Engineer: The binder covers a largely nonpolar patch of helices and loops on a PRELI/MSF1 domain-containing protein from Pseudogymnoascus.

The target is: MKVFSNSCNFDYSWEEVSTANWRKYCPWNDKSTHVIAVDTLSRHVDSDTGILRTERLITCKQSAPKWLLAMMGGNETSHVLETSYVDPQSKKVTMCSTNLTFANLIAVQETVIYRPTSDAKTEFHQEAKVTAVCGGWQKIKTAVEEATVCQFQKNAIKGREGFEAVLEMSRLAFSEEKSRQKIMA

The starting 64-residue minibinder is: MRRYSKDGYMSIDDFDKFLEYQEILENGTITKYQKKEMKRLLKKLGFLSPEEQDEIEYKLDRAP

Predicted complex (target, then binder):
């Protein structure tokens, strides 16, 4: 098992981040992985806690190394299961993702957490656990894990850049909406 | 991405075959043909460096 982790702060409010996170699968956001389709499988609000749980099947065109594309038979399409939790009481967004494509070769489990900071910004935590589930010698497993983590790190940088672009585009619209609401009060 | 092997990469079916040969080798029942095929497939593992490939090939040559 190899673990990647990253933490940073976004200079955006939790409300801005949670709204933008909802929009991150818009067709114009393509700075990392090309998302082809997003299918909502379930969506439920817990009546006691108010926590919104959403399951999504994400179909994307992988940015993947040539050795992995060859193993996929040239099929650039992959499937990821994403489960998100939006907790309005604690103001916490948790995103849990796992690959469905090639799960018998490698398991990639990602957790992303968004929380507000004391200065009205947003704290971001990301962890990915990469485990070779194929048989074989430990040296082969470790090499697969290292190659996958390396690619994940590259994709994570691009994904964060794409998300910041969404946040910037959303900021003006969000500010205008709040101004209209205050005027109407 | 750095290139870790020669031209051409193996399919998932070929990778599964390579892993089968590893199990057969550890069980002590590998044939000369299977070992030769295993060495051929090894050169197509795109996630291994040339140094890693040479190290594994050397160990295969010395295995009973």
């Amino acid at each position: 098992m190899k673990v990647f982790s990253n933490s940073c702060n976004f200079d955006y409010s939790w409300e801005e981040v949670s709204t933008a996170n909802w929009r991150k699968y818009c067709p114009w956001n393509d700075k990392s992985t090309h998302v082809i389709a997003v299918d909502t499988l379930s969506r439920h609000v817990d009546s006691d806690t108010g926590i919104l749980r959403t399951e999504r099947l994400i179909t994307c065109k992988q940015s993947a190394p040539k050795w992995l594309l060859a193993m996929m038979g040239g099929n650039e399409t992959s499937h990821v299961l994403e489960t998100s939790y939006v907790d309005p009481q604690s103001k916490k967004v948790t995103m849990c993702s796992t690959n469905l494509t090639f799960a018998n070769l490698i398991a990639v489990q990602e957790t992303v957490i968004y929380r507000p900071t004391s200065d009205a910004k947003t704290e971001f935590h990301q962890e990915a656990k990469v485990t070779a589930v194929c048989g074989g010698w430990q040296k082969i497993k470790t090499a697969v894990e290292e190659a996958t983590v390396c690619q994940f790190q590259k994709n994570a940088i691009k994904g964060r850049e794409g998300f910041e672009a969404v946040l910037e585009m959303s900021r003006l619209a969000f500010s205008e909406e709040k101004s209209r609401q205050k005027i109407m009060a | 991405m750095r290139r870790y092997s020669k031209d051409g990469y193996m399919s998932i079916d070929d990778f599964d075959k390579f892993l089968e040969y590893q199990e057969i080798l550890e069980n002590g029942t590998i044939t000369k043909y299977q070992k030769k095929e295993m060495k051929r497939l090894l050169k197509k593992l795109g996630f291994l460096s040339p140094e890693e490939q040479d190290e594994i090939e050397y160990k295969l040559d010395r295995a009973p």

Analyst: Nothing here is measured; every structure and binding effect is a model's prediction.

Engineer: The first trial is S11T, in a binder loop that grazes the target's A70 and M71. How does it affect recognition?

Analyst: Predicted recognition looks essentially the same. Threonine grazes the same pair, so its extra methyl apparently adds little, and binder I12 loses touch with target F102. The starting design remains the current lead.

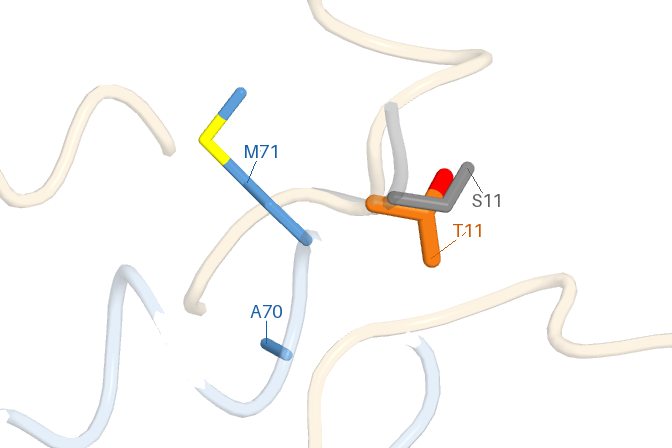
S11T beside target A70 and M71, with the old side chain gray, the new one orange and target residues blue. In every panel, a dashed line is a polar contact in that particular model; the discussion ignores those that don't recur across predictions.

Engineer: In helix 1, Q22 rests against target G136 and W137 and hydrogen-bonds to the W137 backbone. E52, in helix 3, has no steady partner. Is Q22L+E52Y a gain, a loss or neutral?

Analyst: A predicted loss, with no reliable placement on the target. Leucine cannot make that side-chain hydrogen bond, a plausible cause, though the tyrosine may contribute.

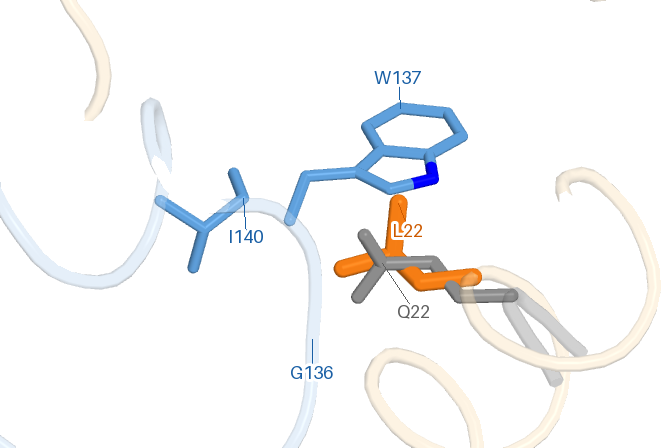
Q22L overlaid on the earlier pose, with target G136, W137 and I140.

Engineer: L19, in helix 1, touches target G135, while loop residue G46 brushes target W67. What is your verdict on L19H+G46I?

Analyst: A hindrance in the model, which leaves the docking uncertain. Histidine may fit poorly against the target loop, or isoleucine may strain a turn that needs glycine.

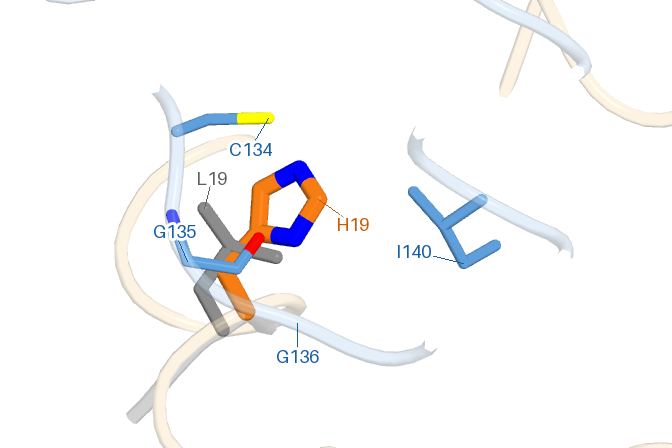
L19H overlaid on the earlier pose, with target C134, G135, G136 and I140.

Engineer: Report the expected outcome of Y9E+M10W+Q22G+I56S. Loop residues Y9 and M10 cover the target's K66, W67, A70 and M71. Q22 holds its backbone bond, and I56, in helix 3, meets target W137 and K139.

Analyst: Likely impaired relative to the current lead, and no clear arrangement emerges. An aromatic ring, a hydrogen bond and a nonpolar contact disappear together, so the blame cannot be assigned.

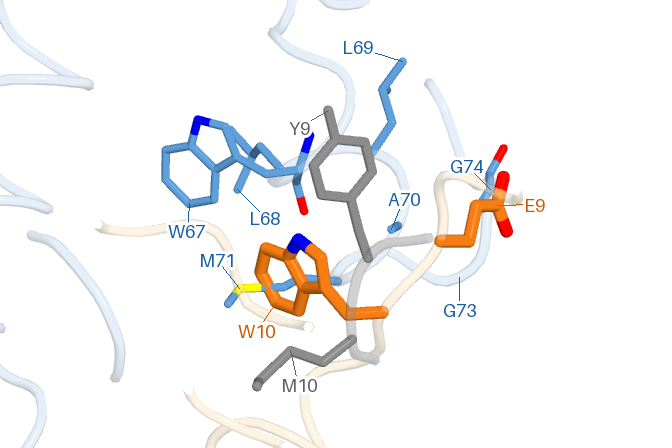
M10W and Y9E overlaid on the earlier pose, with target W67, A70, M71 and neighbours.

Engineer: Characterise Q22E+L25V. Both helix 1 residues lie against target W137.

Analyst: Improved predicted binding, making this the current lead. E22 keeps the contacts and backbone bond, V25 still meets W137, and binder K59 joins them. Glutamate may accept the backbone hydrogen bond more strongly, which leucine and glycine cannot do at all, but neither substitution is tested alone.

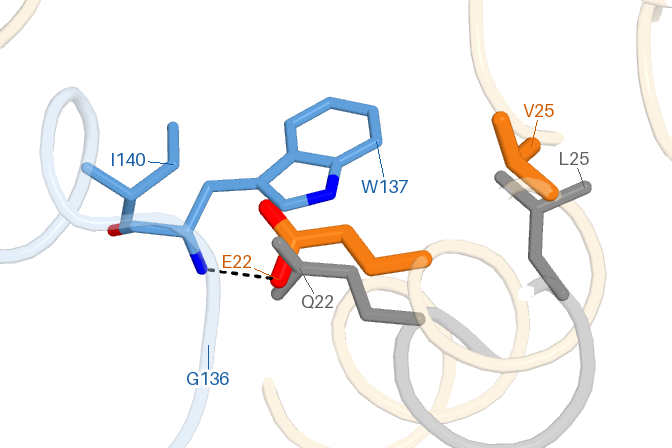
Q22E+L25V with target G136, W137 and I140.

Engineer: In helix 1, I12 now touches target M71, and L19 still meets G135. Does I12W+L19Q confer improved recognition?

Analyst: Yes, modelled recognition improves, and both carry forward. W12 spans target M71, F102 and L105, while Q19 hydrogen-bonds to the G135 backbone; binder M10 loses M71. The large ring probably suits the nonpolar patch, and the amide the exposed backbone, though their shares are unknown.

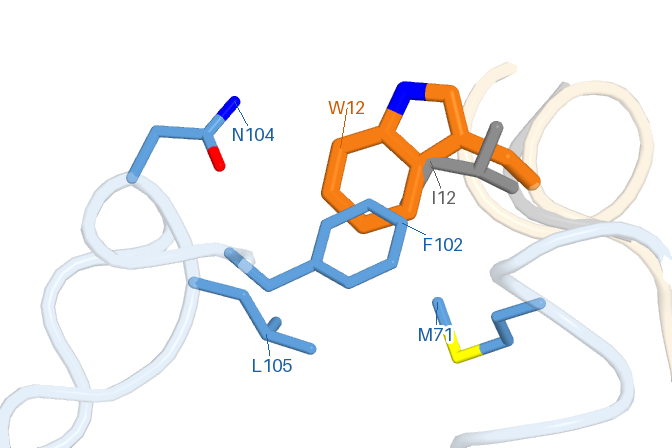
I12W with target M71, F102, N104 and L105.

Engineer: How does S11A+E26V+E52P+K59E affect recognition? S11 and E52 skim the target. E26, in helix 1, hydrogen-bonds to target W137, and K59, in helix 3, leans on it.

Analyst: Predicted recognition suffers badly, and the binder finds no dependable position. Valine forfeits the hydrogen bond and proline may disturb helix 3, among several possible causes.

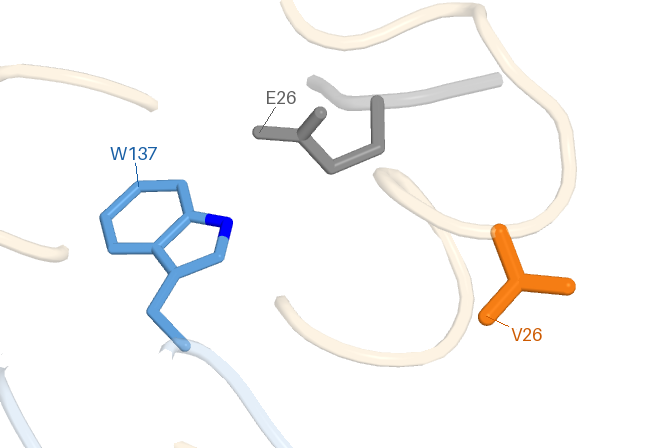
E26V overlaid on the earlier pose, with target W137.

Engineer: F18, in helix 1, sits against target I140, and K59 against W137. Label F18V+K59M as gain, loss or neutral.

Analyst: A computed loss. M59 keeps the W137 contact, but V18 hardly reaches I140. Binder L48 also loses I140, and E26 lies less snugly against W137. Valine is probably too small, although methionine is not cleared.

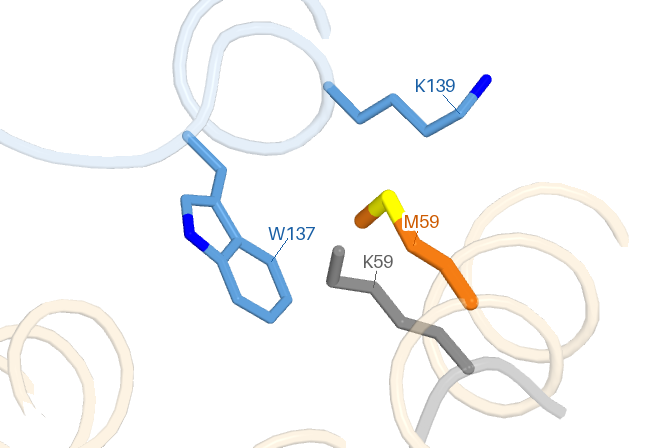
K59M with target W137 and K139.

Engineer: E52 only brushes target A143. Is E52L a help or a hindrance?

Analyst: Neither, really, by prediction. Leucine settles against target K139, but this peripheral contact seems to add little. The current lead stands.

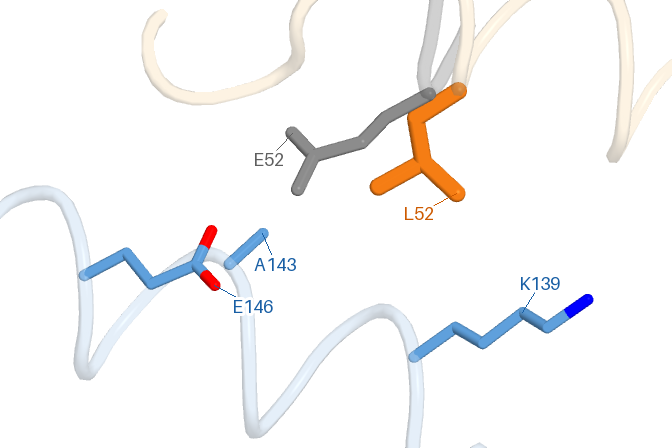
E52L with target K139, A143 and E146.

Engineer: Report the expected outcome of Y9N+L48V. Y9 covers target K66, W67 and A70; loop residue L48 touches target I140.

Analyst: Likely much impaired, with no trustworthy docking. Both side chains shrink, probably uncovering nonpolar surface. Both trials that replace Y9 fare worse, but neither isolates it.

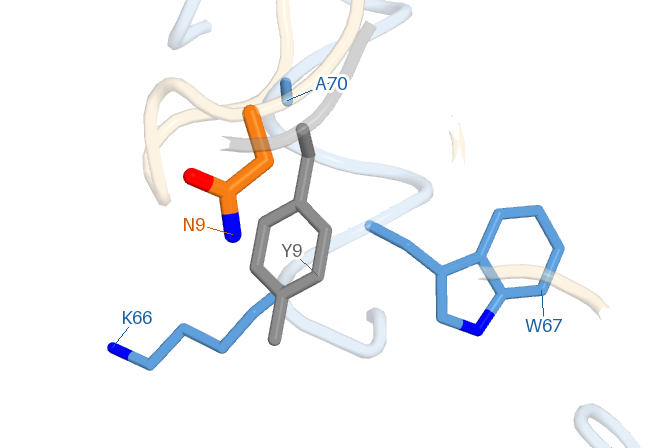
Y9N overlaid on the earlier pose, with target K66, W67 and A70.

Engineer: Characterise E55W+K59W, in helix 3. E55 forms a salt bridge with target K139, and K59 flanks W137.

Analyst: Severely impaired predicted binding, without a settled placement. The charge pair is gone, and two bulky rings may crowd the site.

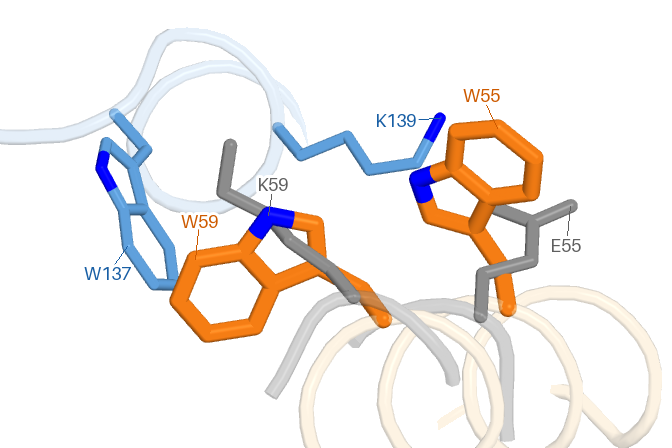
E55W+K59W overlaid on the earlier pose, with target W137 and K139.

Engineer: Does D16K+E26D+I56V+Y58E improve recognition? D16, in helix 1, and Y58, in helix 3, lack steady partners. E26 bonds to target W137, and I56 touches W137 and K139.

Analyst: Yes, predicted recognition improves, and all four enter the current lead. D26 keeps the hydrogen bond, V56 keeps W137 but releases K139, and binder M10 regains M71. K16 and E58 still have no steady partner. These contacts don't explain the gain.

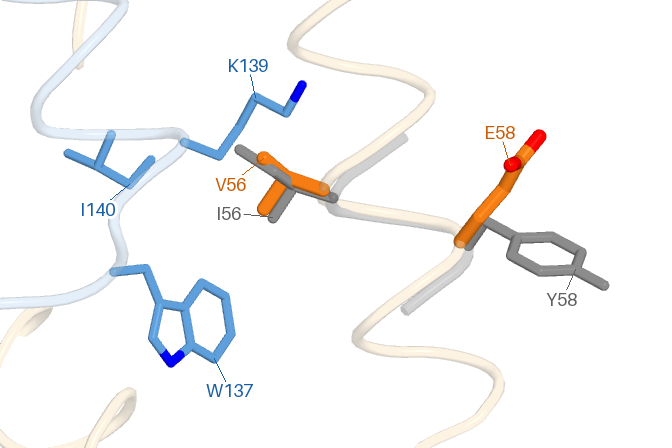
I56V and Y58E with target W137, K139 and I140.

Engineer: L48 has been a partner of target I140, and E52 now lies near the like-charged target E146. How does L48F+E52K affect recognition?

Analyst: Recognition is predicted to suffer greatly, and the docking becomes uncertain. Lysine might relieve repulsion from E146, but it could also repel target K139, and phenylalanine may be too bulky.

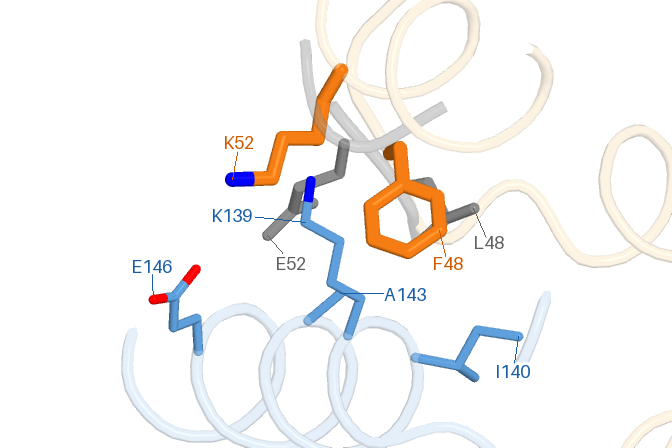
L48F+E52K with target K139, I140, A143 and E146.

Engineer: W12 covers target M71, F102, N104 and L105. M38, in helix 2, meets target W137. Is W12D+M38W a gain, a loss or neutral?

Analyst: A large predicted loss, with no convincing arrangement. Aspartate puts a charge against a mostly nonpolar patch, and W38 may crowd W137; either could be responsible.

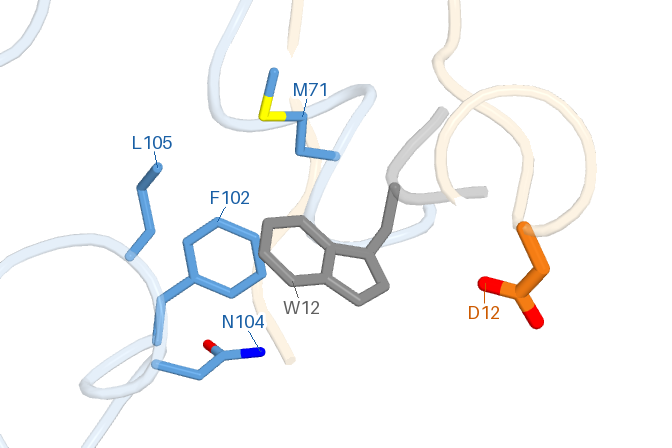
W12D overlaid on the earlier pose, with target M71, F102, N104 and L105.

Engineer: Loop residue M10 rests on target M71. What is your verdict on M10A?

Analyst: A predicted help, and it carries forward. Alanine only skims target W67, A70 and M71, but binder F47 now reaches M71 and E52 meets A143. Removing bulk may let the neighbours settle closer.

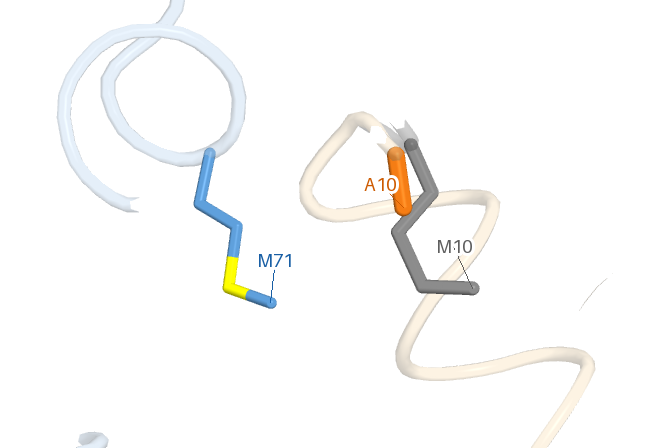
M10A with target M71.

Engineer: Which design is best overall?

Analyst: This last one, carrying M10A+I12W+D16K+L19Q+Q22E+L25V+E26D+I56V+Y58E. It is predicted to bind far better than the start, with a confidently modelled interface.

Its sequence is: MRRYSKDGYASWDDFKKFQEYEEIVDNGTITKYQKKEMKRLLKKLGFLSPEEQDEVEEKLDRAP

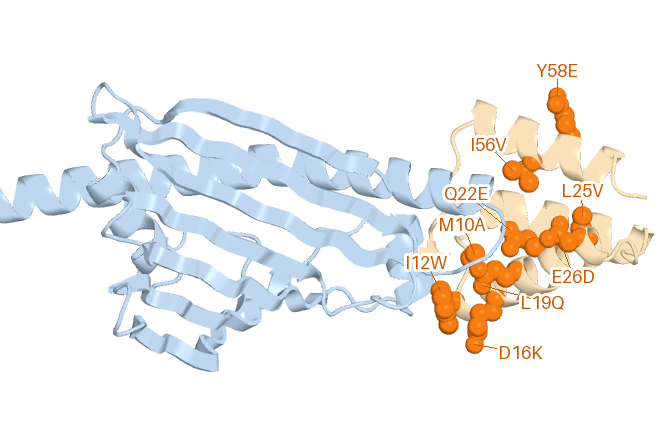
The final complex, with the target pale blue, the binder pale orange and side chains differing from the start as orange spheres.

Engineer: What does this target want from a binder?

Analyst: The predictions favor aromatic cover for its nonpolar surface: binder Y9 on K66 and W67, W12 on the patch around F102, and F15, F18 and F47 around I140. Along the target's loop they favor hydrogen bonders: binder Q19 to the C134 and G135 backbone, E22 to the W137 backbone, and D26 to W137. Binder V25, M38, V56, K59 and L60 surround that tryptophan, E55 pairs with target K139, and a small residue suits position 10.

They disfavor shrinking the aromatic anchors, removing the polar partners, placing charge at binder position 12, resizing L48 or adding bulky rings around target W137. Those warnings come from combined substitutions, so each remains an inference.